The target is the arginine repressor from unclassified Candidatus Arthromitus, possibly a single domain of it.

Target sequence: MIKNKRHEKIIDIIINKDIETQEELADELRSAGFDVTQATVSRDIKILKLIKISTNSGTYKYGVLNNQEFNEVTKVERYKTIIASSILSMEQIDKVLVIRTLPGAASVVGEVIDSLNLDDIAGNVAGDNTIFVMVRNENSIPNIQEKINNLIKS

Starting binder: SEERRRSQLRMAFKMVEKMVKTPEDRKLVKENLQILHAKGLLGAVTDEEEDALLAAADDPEAFEAVRRELEQ

The predicted pose of the binder on its target:
Amino acid sequence: MIKNKRHEKIIDIIINKDIETQEELADELRSAGFDVTQATVSRDIKILKLIKISTNSGTYKYGVLNNQEFNEVTKVERYKTIIASSILSMEQIDKVLVIRTLPGAASVVGEVIDSLNLDDIAGNVAGDNTIFVMVRNENSIPNIQEKINNLIKS
Amino acid sequence: SEERRRSQLRMAFKMVEKMVKTPEDRKLVKENLQILHAKGLLGAVTDEEEDALLAAADDPEAFEAVRRELEQ
Repeated sequence: MIKNKRHEKIIDIIINKDIETQEELADELRSAGFDVTQATVSRDIKILKLIKISTNSGTYKYGVLNNQEFNEVTKVERYKTIIASSILSMEQIDKVLVIRTLPGAASVVGEVIDSLNLDDIAGNVAGDNTIFVMVRNENSIPNIQEKINNLIKS
Repeated sequence: SEERRRSQLRMAFKMVEKMVKTPEDRKLVKENLQILHAKGLLGAVTDEEEDALLAAADDPEAFEAVRRELEQ
């Protein structure tokens, strides 16, 4: 997990825009409310291991050297948005975690839960606004709830 | 209502479908179906339909019968 808010914003910027220069990146960060110098941006590029990659037009743009780690960060941020906007409640009933969602949102929330790859989850099933999450050990449900709640509140 | 019953039956059948991996998962699914039915979360599903779902967990013919019913 990336702890630095400026670093998270840098990743968001370069995913969504073809940023060619450090000054362009600094300008985008300033527009997002970060007061940065070129030296700070240069250091951040080294820390995040950003590289320049070729575009179709023969110019370069910033990209991430470790695409797997980059994809995981972006995926987690999208999961937070979906879960925070969609889940209404969670309740443990024996070995089932029952999740209520906004109408039509249950299948998307179920996909997010599957993507968390929690070992104690046997699976989930989604209706229109209700998910049953089945676990192998009911003592794992409080930890599962905590992990989902941390995604909602972060 | 009939719509609520079929929706809950469909959800319960999905629980059975996901059990194919181990005998322990089969036991887990059957226990969860019974608990959820008794607690009213699958309360629109009839007792006969619950019996059919429990049979579907153990018997491929019963499984296909429930699947065909739901796919119409």

All structures and binding effects described here are computed predictions, and none has been measured.

## Variant 1: Met15Phe

Met15Phe scores far below the starting design. In the binder's first helix, Met15 lies against target Val125, Phe132 and Met134, a hydrophobic patch on the target's strands. With phenylalanine there, the complex cannot be modelled reliably. Methionine can bend to fit between its neighbours, whereas a rigid ring may need more room than this patch offers.

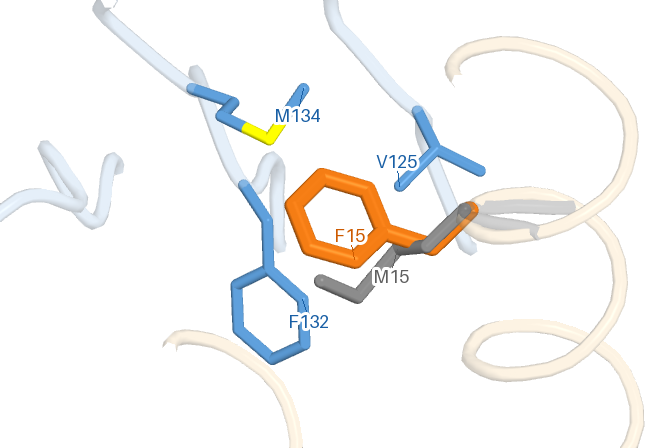
Met15Phe beside target Val125, Phe132 and Met134, with the old side chain in gray, the new one in orange and target residues in blue. Each close-up shows one of several predicted models, with close polar atoms joined by dashes; the text counts only contacts that most of the models share.

## Variant 2: Glu31Ala

With Glu31Ala, predicted affinity is higher than for the starting design. Neither glutamate nor alanine at this position in the second helix makes a lasting contact with the target. Elsewhere, binder Met19 gains a contact with target Ala122. Alanine favors helices and might help the binder settle, but the contacts give no direct explanation. This variant becomes the running best.

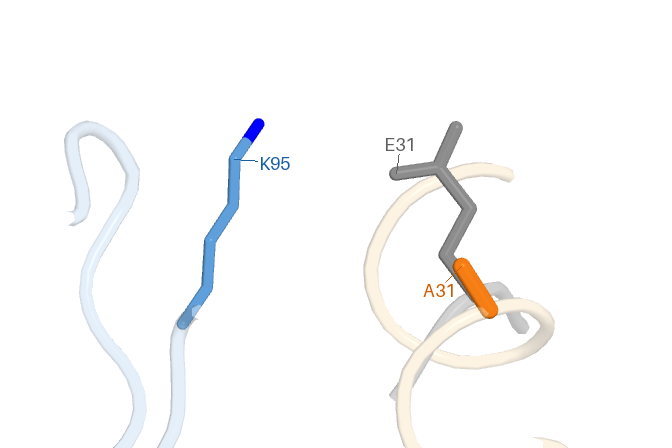
Glu31Ala, shown with target Lys95.

## Variant 3: Met19Ile

Met19Ile ranks worse than the running best. Binder Met19, in the first helix, reaches target Ala122 and Met134, while the shorter, branched isoleucine keeps only Met134.

Contacts shift elsewhere too. Binder Asn32 now meets target Met134 and binder Lys39 meets target Ile93, but binder Met11 loses target Thr130 and binder Leu41 loses target Ile93. In these surroundings, isoleucine seems to seat the binder a little differently, and Met19 is retained.

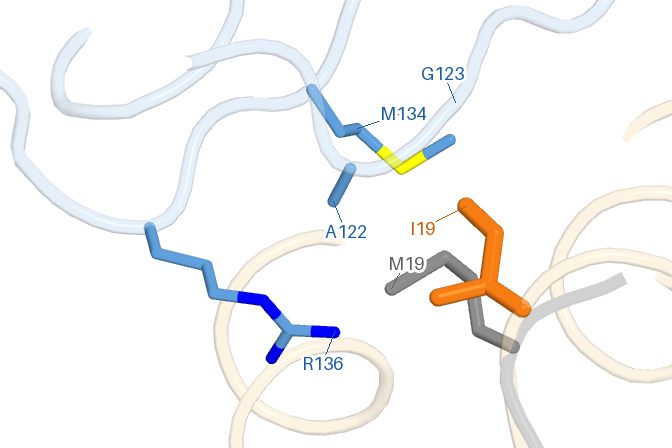
Met19Ile among target Ala122, Gly123, Met134 and Arg136.

## Variant 4: Asp25Glu

Predicted binding is far weaker with Asp25Glu than with the running best. Asp25, in the binder's second helix, forms a salt bridge with Arg136 in a target loop. Glutamate keeps the negative charge and adds one methylene group, yet the variant has no dependable placement on the target. The extra length may be awkward in this design, though there is no reliable structure to confirm that.

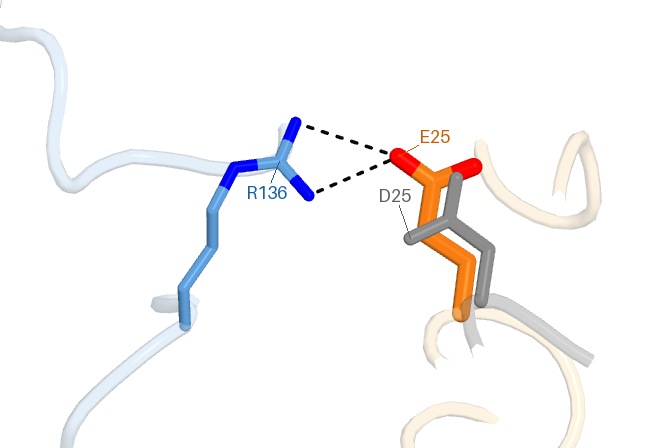
Asp25Glu next to target Arg136.

## Variant 5: Met19Ile and Asn32Ser

Together, Met19Ile and Asn32Ser score above the running best. Binder Ile19 now touches target Ala122, Gly123 and Met134. In the second helix, Asn32 rested against target Val96, whereas the smaller serine only grazes Val96 and Met134. Binder Leu28 also gains a contact with target Met134.

Since Met19Ile alone ranks worse, the serine makes the difference when isoleucine is present. Trimming a polar side chain may let its hydrophobic neighbours close around target Met134. Serine is not tested alone, so the two may depend on each other. Both are carried forward.

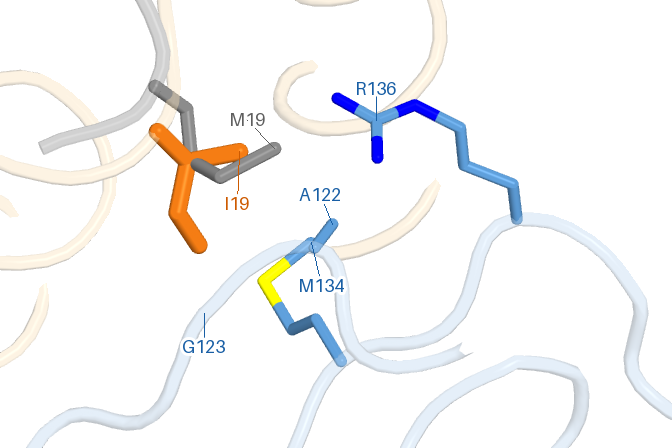
Met19Ile with target Ala122, Gly123, Met134 and Arg136.

## Variant 6: Lys18Ser and Ile35His

Lys18Ser with Ile35His has lower predicted affinity than the running best. Lys18, in the binder's first helix, donates a hydrogen bond to the backbone of target Asn124. The much shorter serine loses that bond and only brushes target Val125. In the second helix, histidine lies against target Asp94, just as isoleucine did. The lost hydrogen bond is a plausible cause, but the two substitutions cannot be judged separately, and neither is kept.

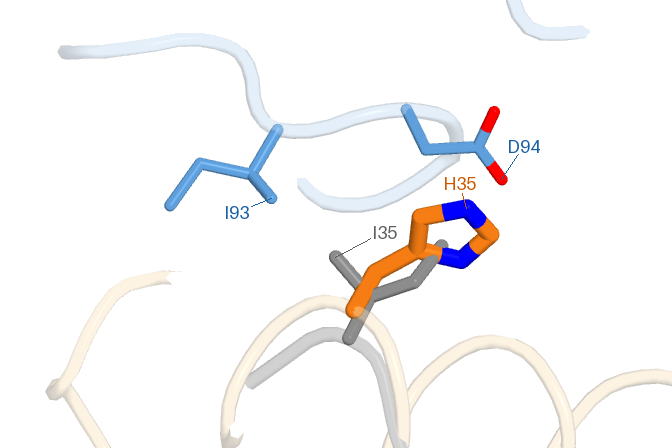
Ile35His near target Ile93 and Asp94.

## Variant 7: Lys18Arg and Lys39Pro

The combination of Lys18Arg and Lys39Pro ranks far worse than the running best, and its position on the target is uncertain. Arginine keeps the charge of binder Lys18, but its broad, flat tip may suit the backbone of target Asn124 less well. Binder Lys39, late in the second helix, leans on target Ile93. Proline lacks both that reach and the backbone NH used in helical hydrogen bonding. Either substitution could be responsible.

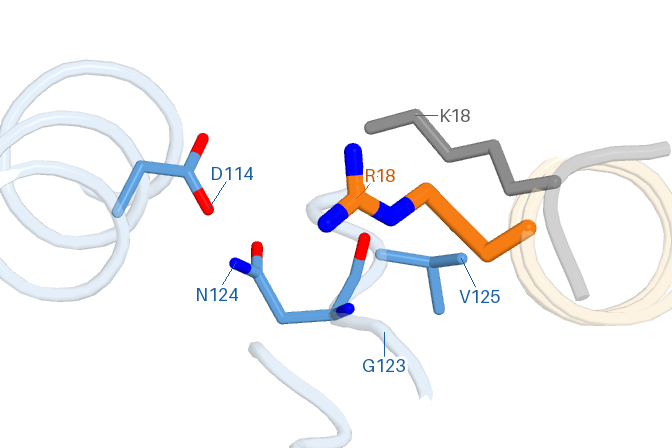
Lys18Arg laid onto the earlier design's pose, with target Asp114, Gly123, Asn124 and Val125.

## Variant 8: Ile19Tyr and Leu36Phe

Ile19Tyr plus Leu36Phe scores far below the running best. Binder Ile19 fits against target Ala122, Gly123 and Met134, and Leu36, in the second helix, covers target Val96 and Phe132. With aromatic rings at both positions, no trustworthy complex emerges. Crowding is a reasonable guess, because both sites are already in contact with the target, but the pair does not reveal which ring matters.

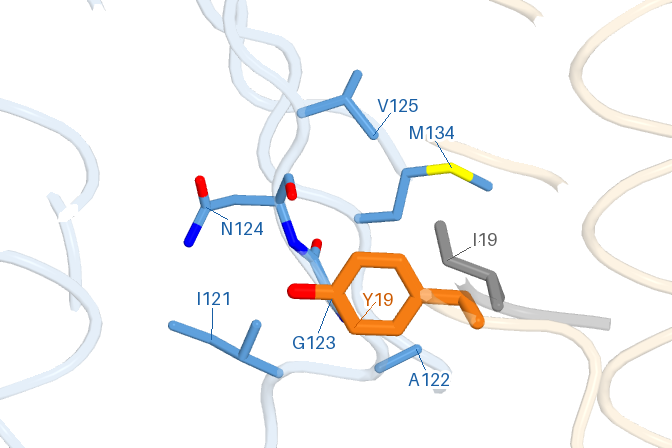
Ile19Tyr laid onto the earlier design's pose, with target Ile121, Ala122, Gly123, Asn124, Val125 and Met134.

## Variant 9: Asp25Glu

Asp25Glu, now in the design carrying Ile19 and Ser32, gives far weaker predicted binding than the running best. Aspartate still pairs with target Arg136, while the glutamate version cannot be placed with confidence. The changes at binder positions 19 and 32 do not appear to accommodate the longer acid.

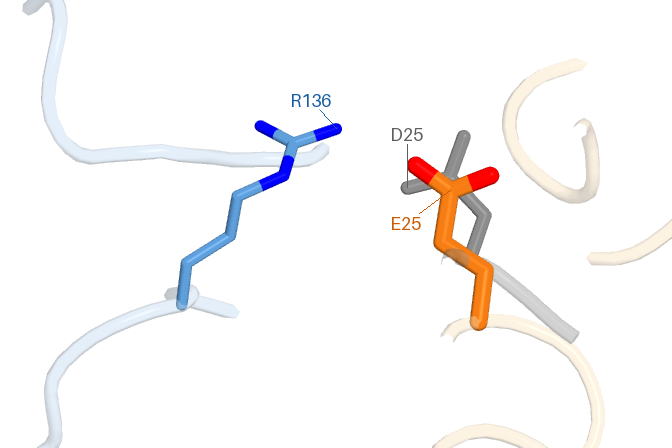
Asp25Glu laid onto the earlier design's pose, beside target Arg136.

## Variant 10: Asp25Lys

Predicted affinity is far lower with Asp25Lys than with the running best. The substitution replaces the acidic partner of target Arg136 with a positive side chain, and the model finds no convincing bound arrangement. Losing the salt bridge and bringing like charges together could explain this. However, glutamate does as poorly in the same design, so length may matter as well as charge.

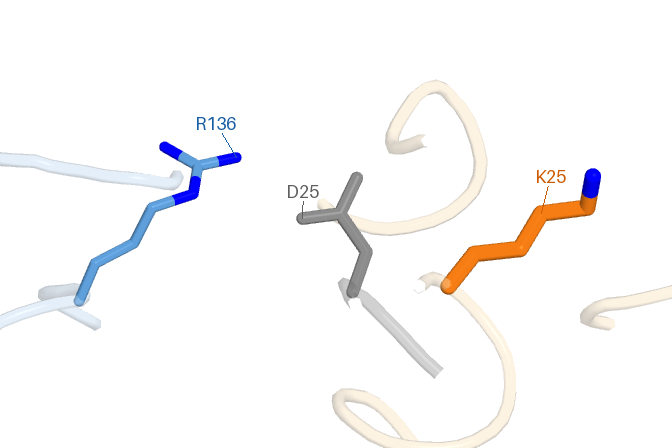
Asp25Lys laid onto the earlier design's pose, beside target Arg136.

## Variant 11: Leu36Phe and Ala44Asp

Pairing Leu36Phe with Ala44Asp ranks far worse than the running best and leaves the binding geometry unresolved. Binder Leu36 sat against target Val96 and Phe132, while Ala44, in the loop after the second helix, had no regular target contact. Both variants containing Phe36 fare badly, which hints that the ring is too bulky. Each has another substitution, though, and here aspartate could be disturbing the loop.

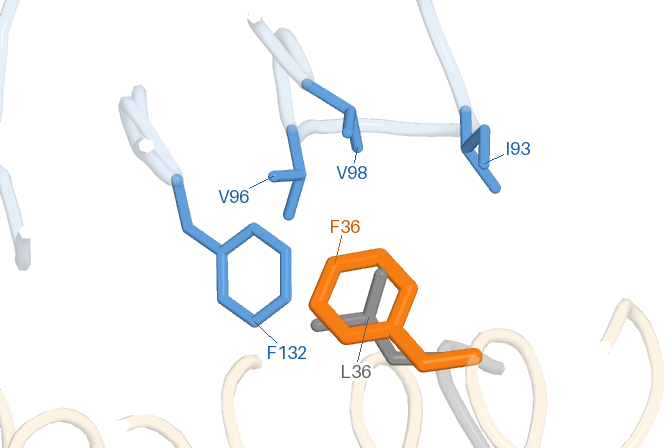
Leu36Phe among target Ile93, Val96, Val98 and Phe132.

## Variant 12: Leu41Glu

Leu41Glu scores far below the running best. Leu41, in the binder loop after the second helix, nestles against target Val98 and Phe132. The variant is modelled in a different pose, where Glu41 touches target Ala122 and forms a salt bridge with target Arg136.

Burying a charge against valine and phenylalanine is costly, which probably disfavors the original arrangement. A new salt bridge need not be an improvement when the binder has moved to make it.

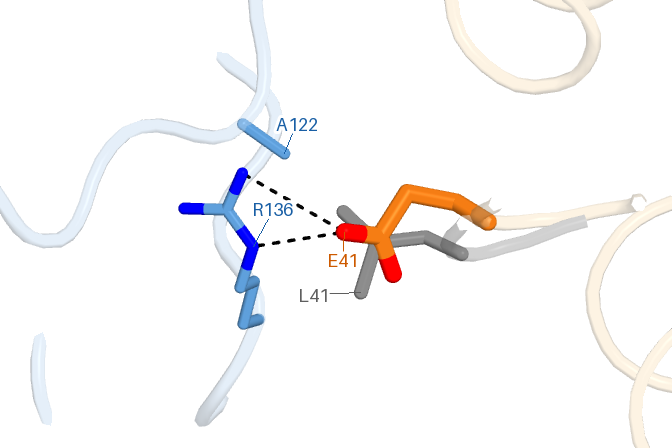
Leu41Glu with the old binder laid onto the new pose, showing target Ala122 and Arg136.

## Variant 13: Asp25Glu and Lys39Glu

With Asp25Glu and Lys39Glu, predicted binding is far weaker than for the running best. These binder positions previously supplied the salt bridge to target Arg136 and a contact with target Ile93, and the variant yields no credible pose. Asp25Glu alone has the same effect in this design, so little can be learned about the charge reversal at position 39.

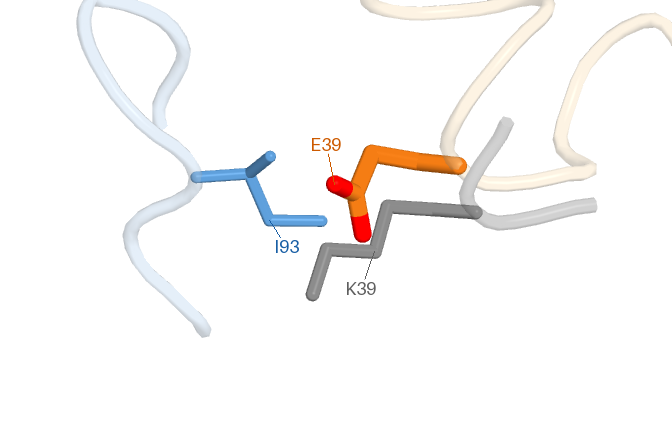
Lys39Glu laid onto the earlier design's pose, near target Ile93.

## Variant 14: Leu41Val

Leu41Val ranks better than the running best. Valine keeps the binder loop's contacts with target Val98 and Phe132, and binder Leu36 gains one with target Ile93. The smaller side chain may let the second helix sit more snugly on the target's strands. Set beside the glutamate result, this suggests that position 41 should be hydrophobic and compact. Val41 joins the running best.

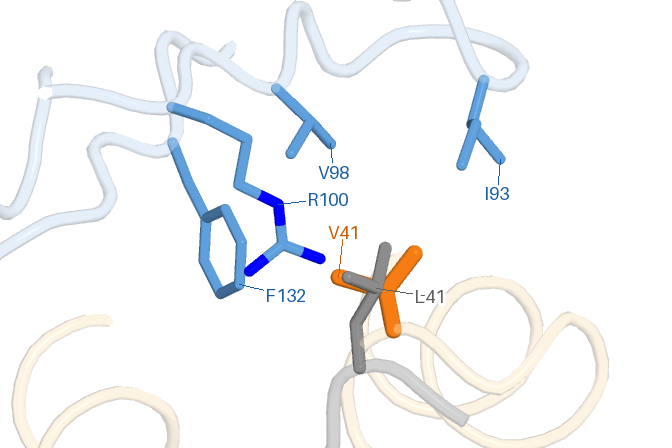
Leu41Val with target Ile93, Val98, Arg100 and Phe132.

## Variant 15: Glu49Asp

Glu49Asp has far lower predicted affinity than the running best. Glu49 belongs to the binder's third helix and has no persistent contact with the target, yet the variant cannot be positioned reliably. The interface contacts do not account for this. Aspartate is a poorer helix former than glutamate, so an effect on the binder's own fold is possible.

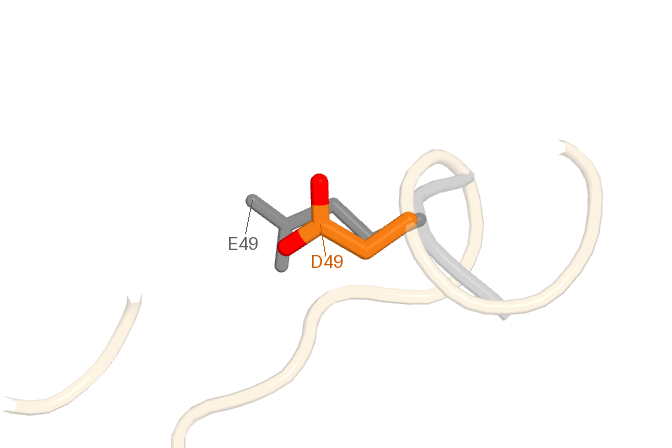
Glu49Asp, with no target residue close enough to be drawn.

## Variant 16: Asp25Glu

In the design carrying Val41, Asp25Glu scores about level with the running best. Glutamate forms the salt bridge with target Arg136, as aspartate does, so the longer acid can fit. Its earlier results evidently depend on the rest of the binder. Leu41Val is the only difference from variant 9 and may make the interface more tolerant, although the contacts do not show how. With no gain, Asp25 stays.

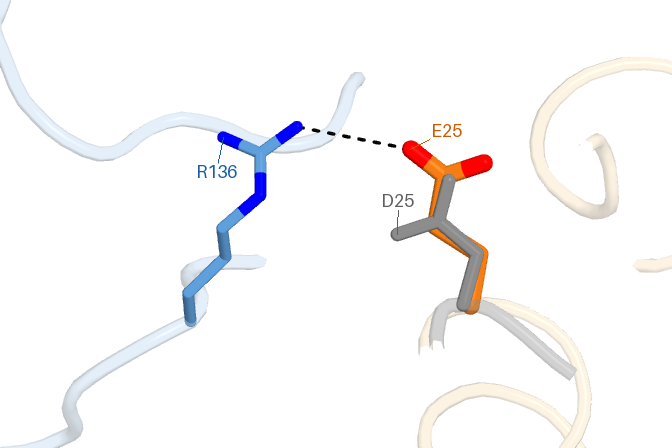
Asp25Glu alongside target Arg136.

## Variant 17: Lys18Tyr

Predicted binding is far weaker for Lys18Tyr than for the running best. Binder Lys18 by now does two jobs, hydrogen bonding to the backbone of target Asn124 and lying along target Val125. The tyrosine variant has no well-defined place on the target. A stiff, uncharged ring probably cannot follow the same path as lysine's slender chain, which fits the poorer results of the variants containing serine or arginine here.

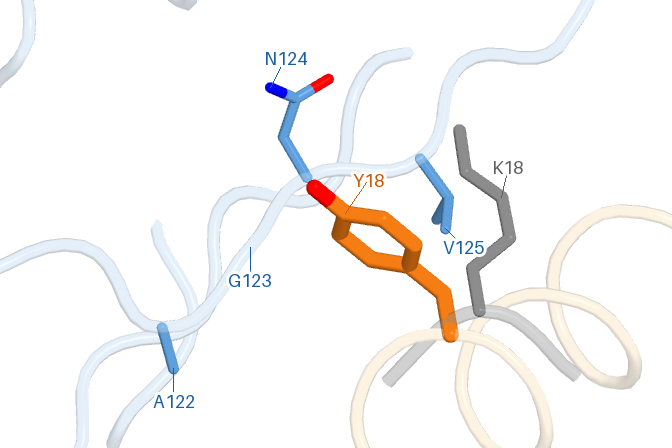
Lys18Tyr near target Ala122, Gly123, Asn124 and Val125.

## Variant 18: Val41Leu and Leu42Trp

Val41Leu with Leu42Trp ranks far worse than the running best. Both binder loop residues previously pressed against target Phe132. Now Leu41 reaches only target Val98, and Trp42 makes just glancing contact with Phe132. Binder Lys18 also loses target Val125, and binder Leu36 loses target Ile93.

The added bulk seems to ease the binder away from the surface. Leucine at position 41 is already known to rank below valine, so tryptophan cannot take all the blame.

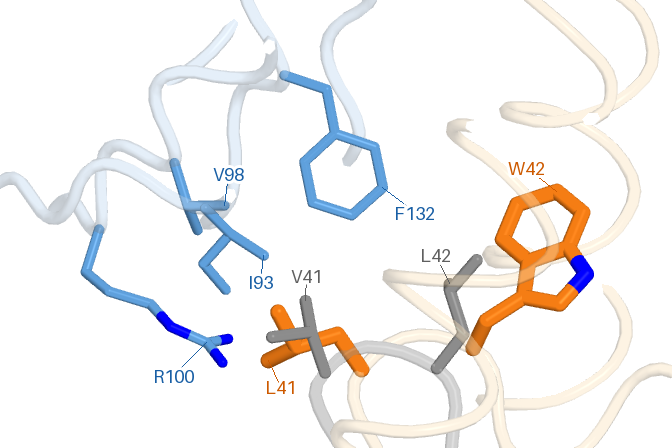
Val41Leu and Leu42Trp with target Ile93, Val98, Arg100 and Phe132.

## The overall best and what the predictions favor

The best design is variant 14, which carries Met19Ile, Glu31Ala, Asn32Ser and Leu41Val. It ranks far better than the starting design, and its interface is predicted with confidence.

Final binder: SEERRRSQLRMAFKMVEKIVKTPEDRKLVKASLQILHAKGVLGAVTDEEEDALLAAADDPEAFEAVRRELEQ

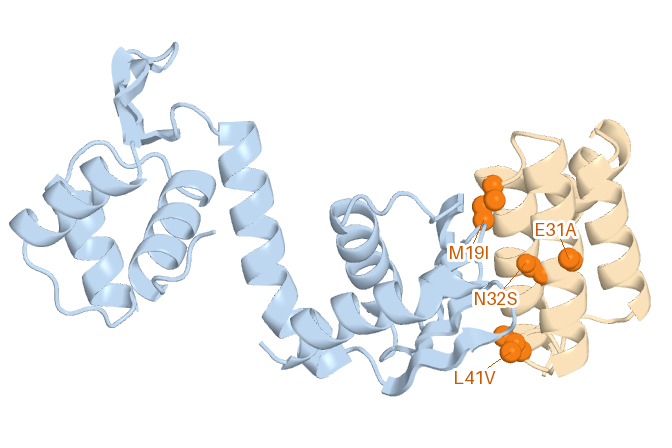
The whole final complex, with the target in pale blue, the binder in pale orange and side chains that differ from the start as orange spheres.

The predictions favor covering the target's hydrophobic strands with flexible or compact nonpolar side chains. In the binder's first helix, Met11 spans target Val125 to Gly127 and Thr130 to Phe132, Met15 meets Val125, Phe132 and Met134, and Ile19 meets Gly123, Val125 and Met134. From the second helix and following loop, binder Leu28 and Val29 adjoin target Met134, while Leu36, Val41 and Leu42 gather around target Phe132. Binder Ile35 and Lys39 extend the interface to target Asp94 and Ile93. Small residues are favored at binder positions 31 and 32, with Ser32 accompanying Ile19.

The polar contacts call for lysine at binder position 18, bonded to the backbone of target Asn124, and an acid at position 25 facing target Arg136. Aspartate is the safer acid, since glutamate matches it only in the design with Val41. Binder Lys14 also bonds to the backbone of target Ala126, although Lys14, like Met11, is never varied.

The predictions disfavor aromatic rings at binder positions 15 and 18, a positive charge at 25, an acid at 41, and shortening Glu49 to aspartate. Rings at 19, 36 and 42 and proline at 39 also look best avoided, though that evidence comes only from paired substitutions.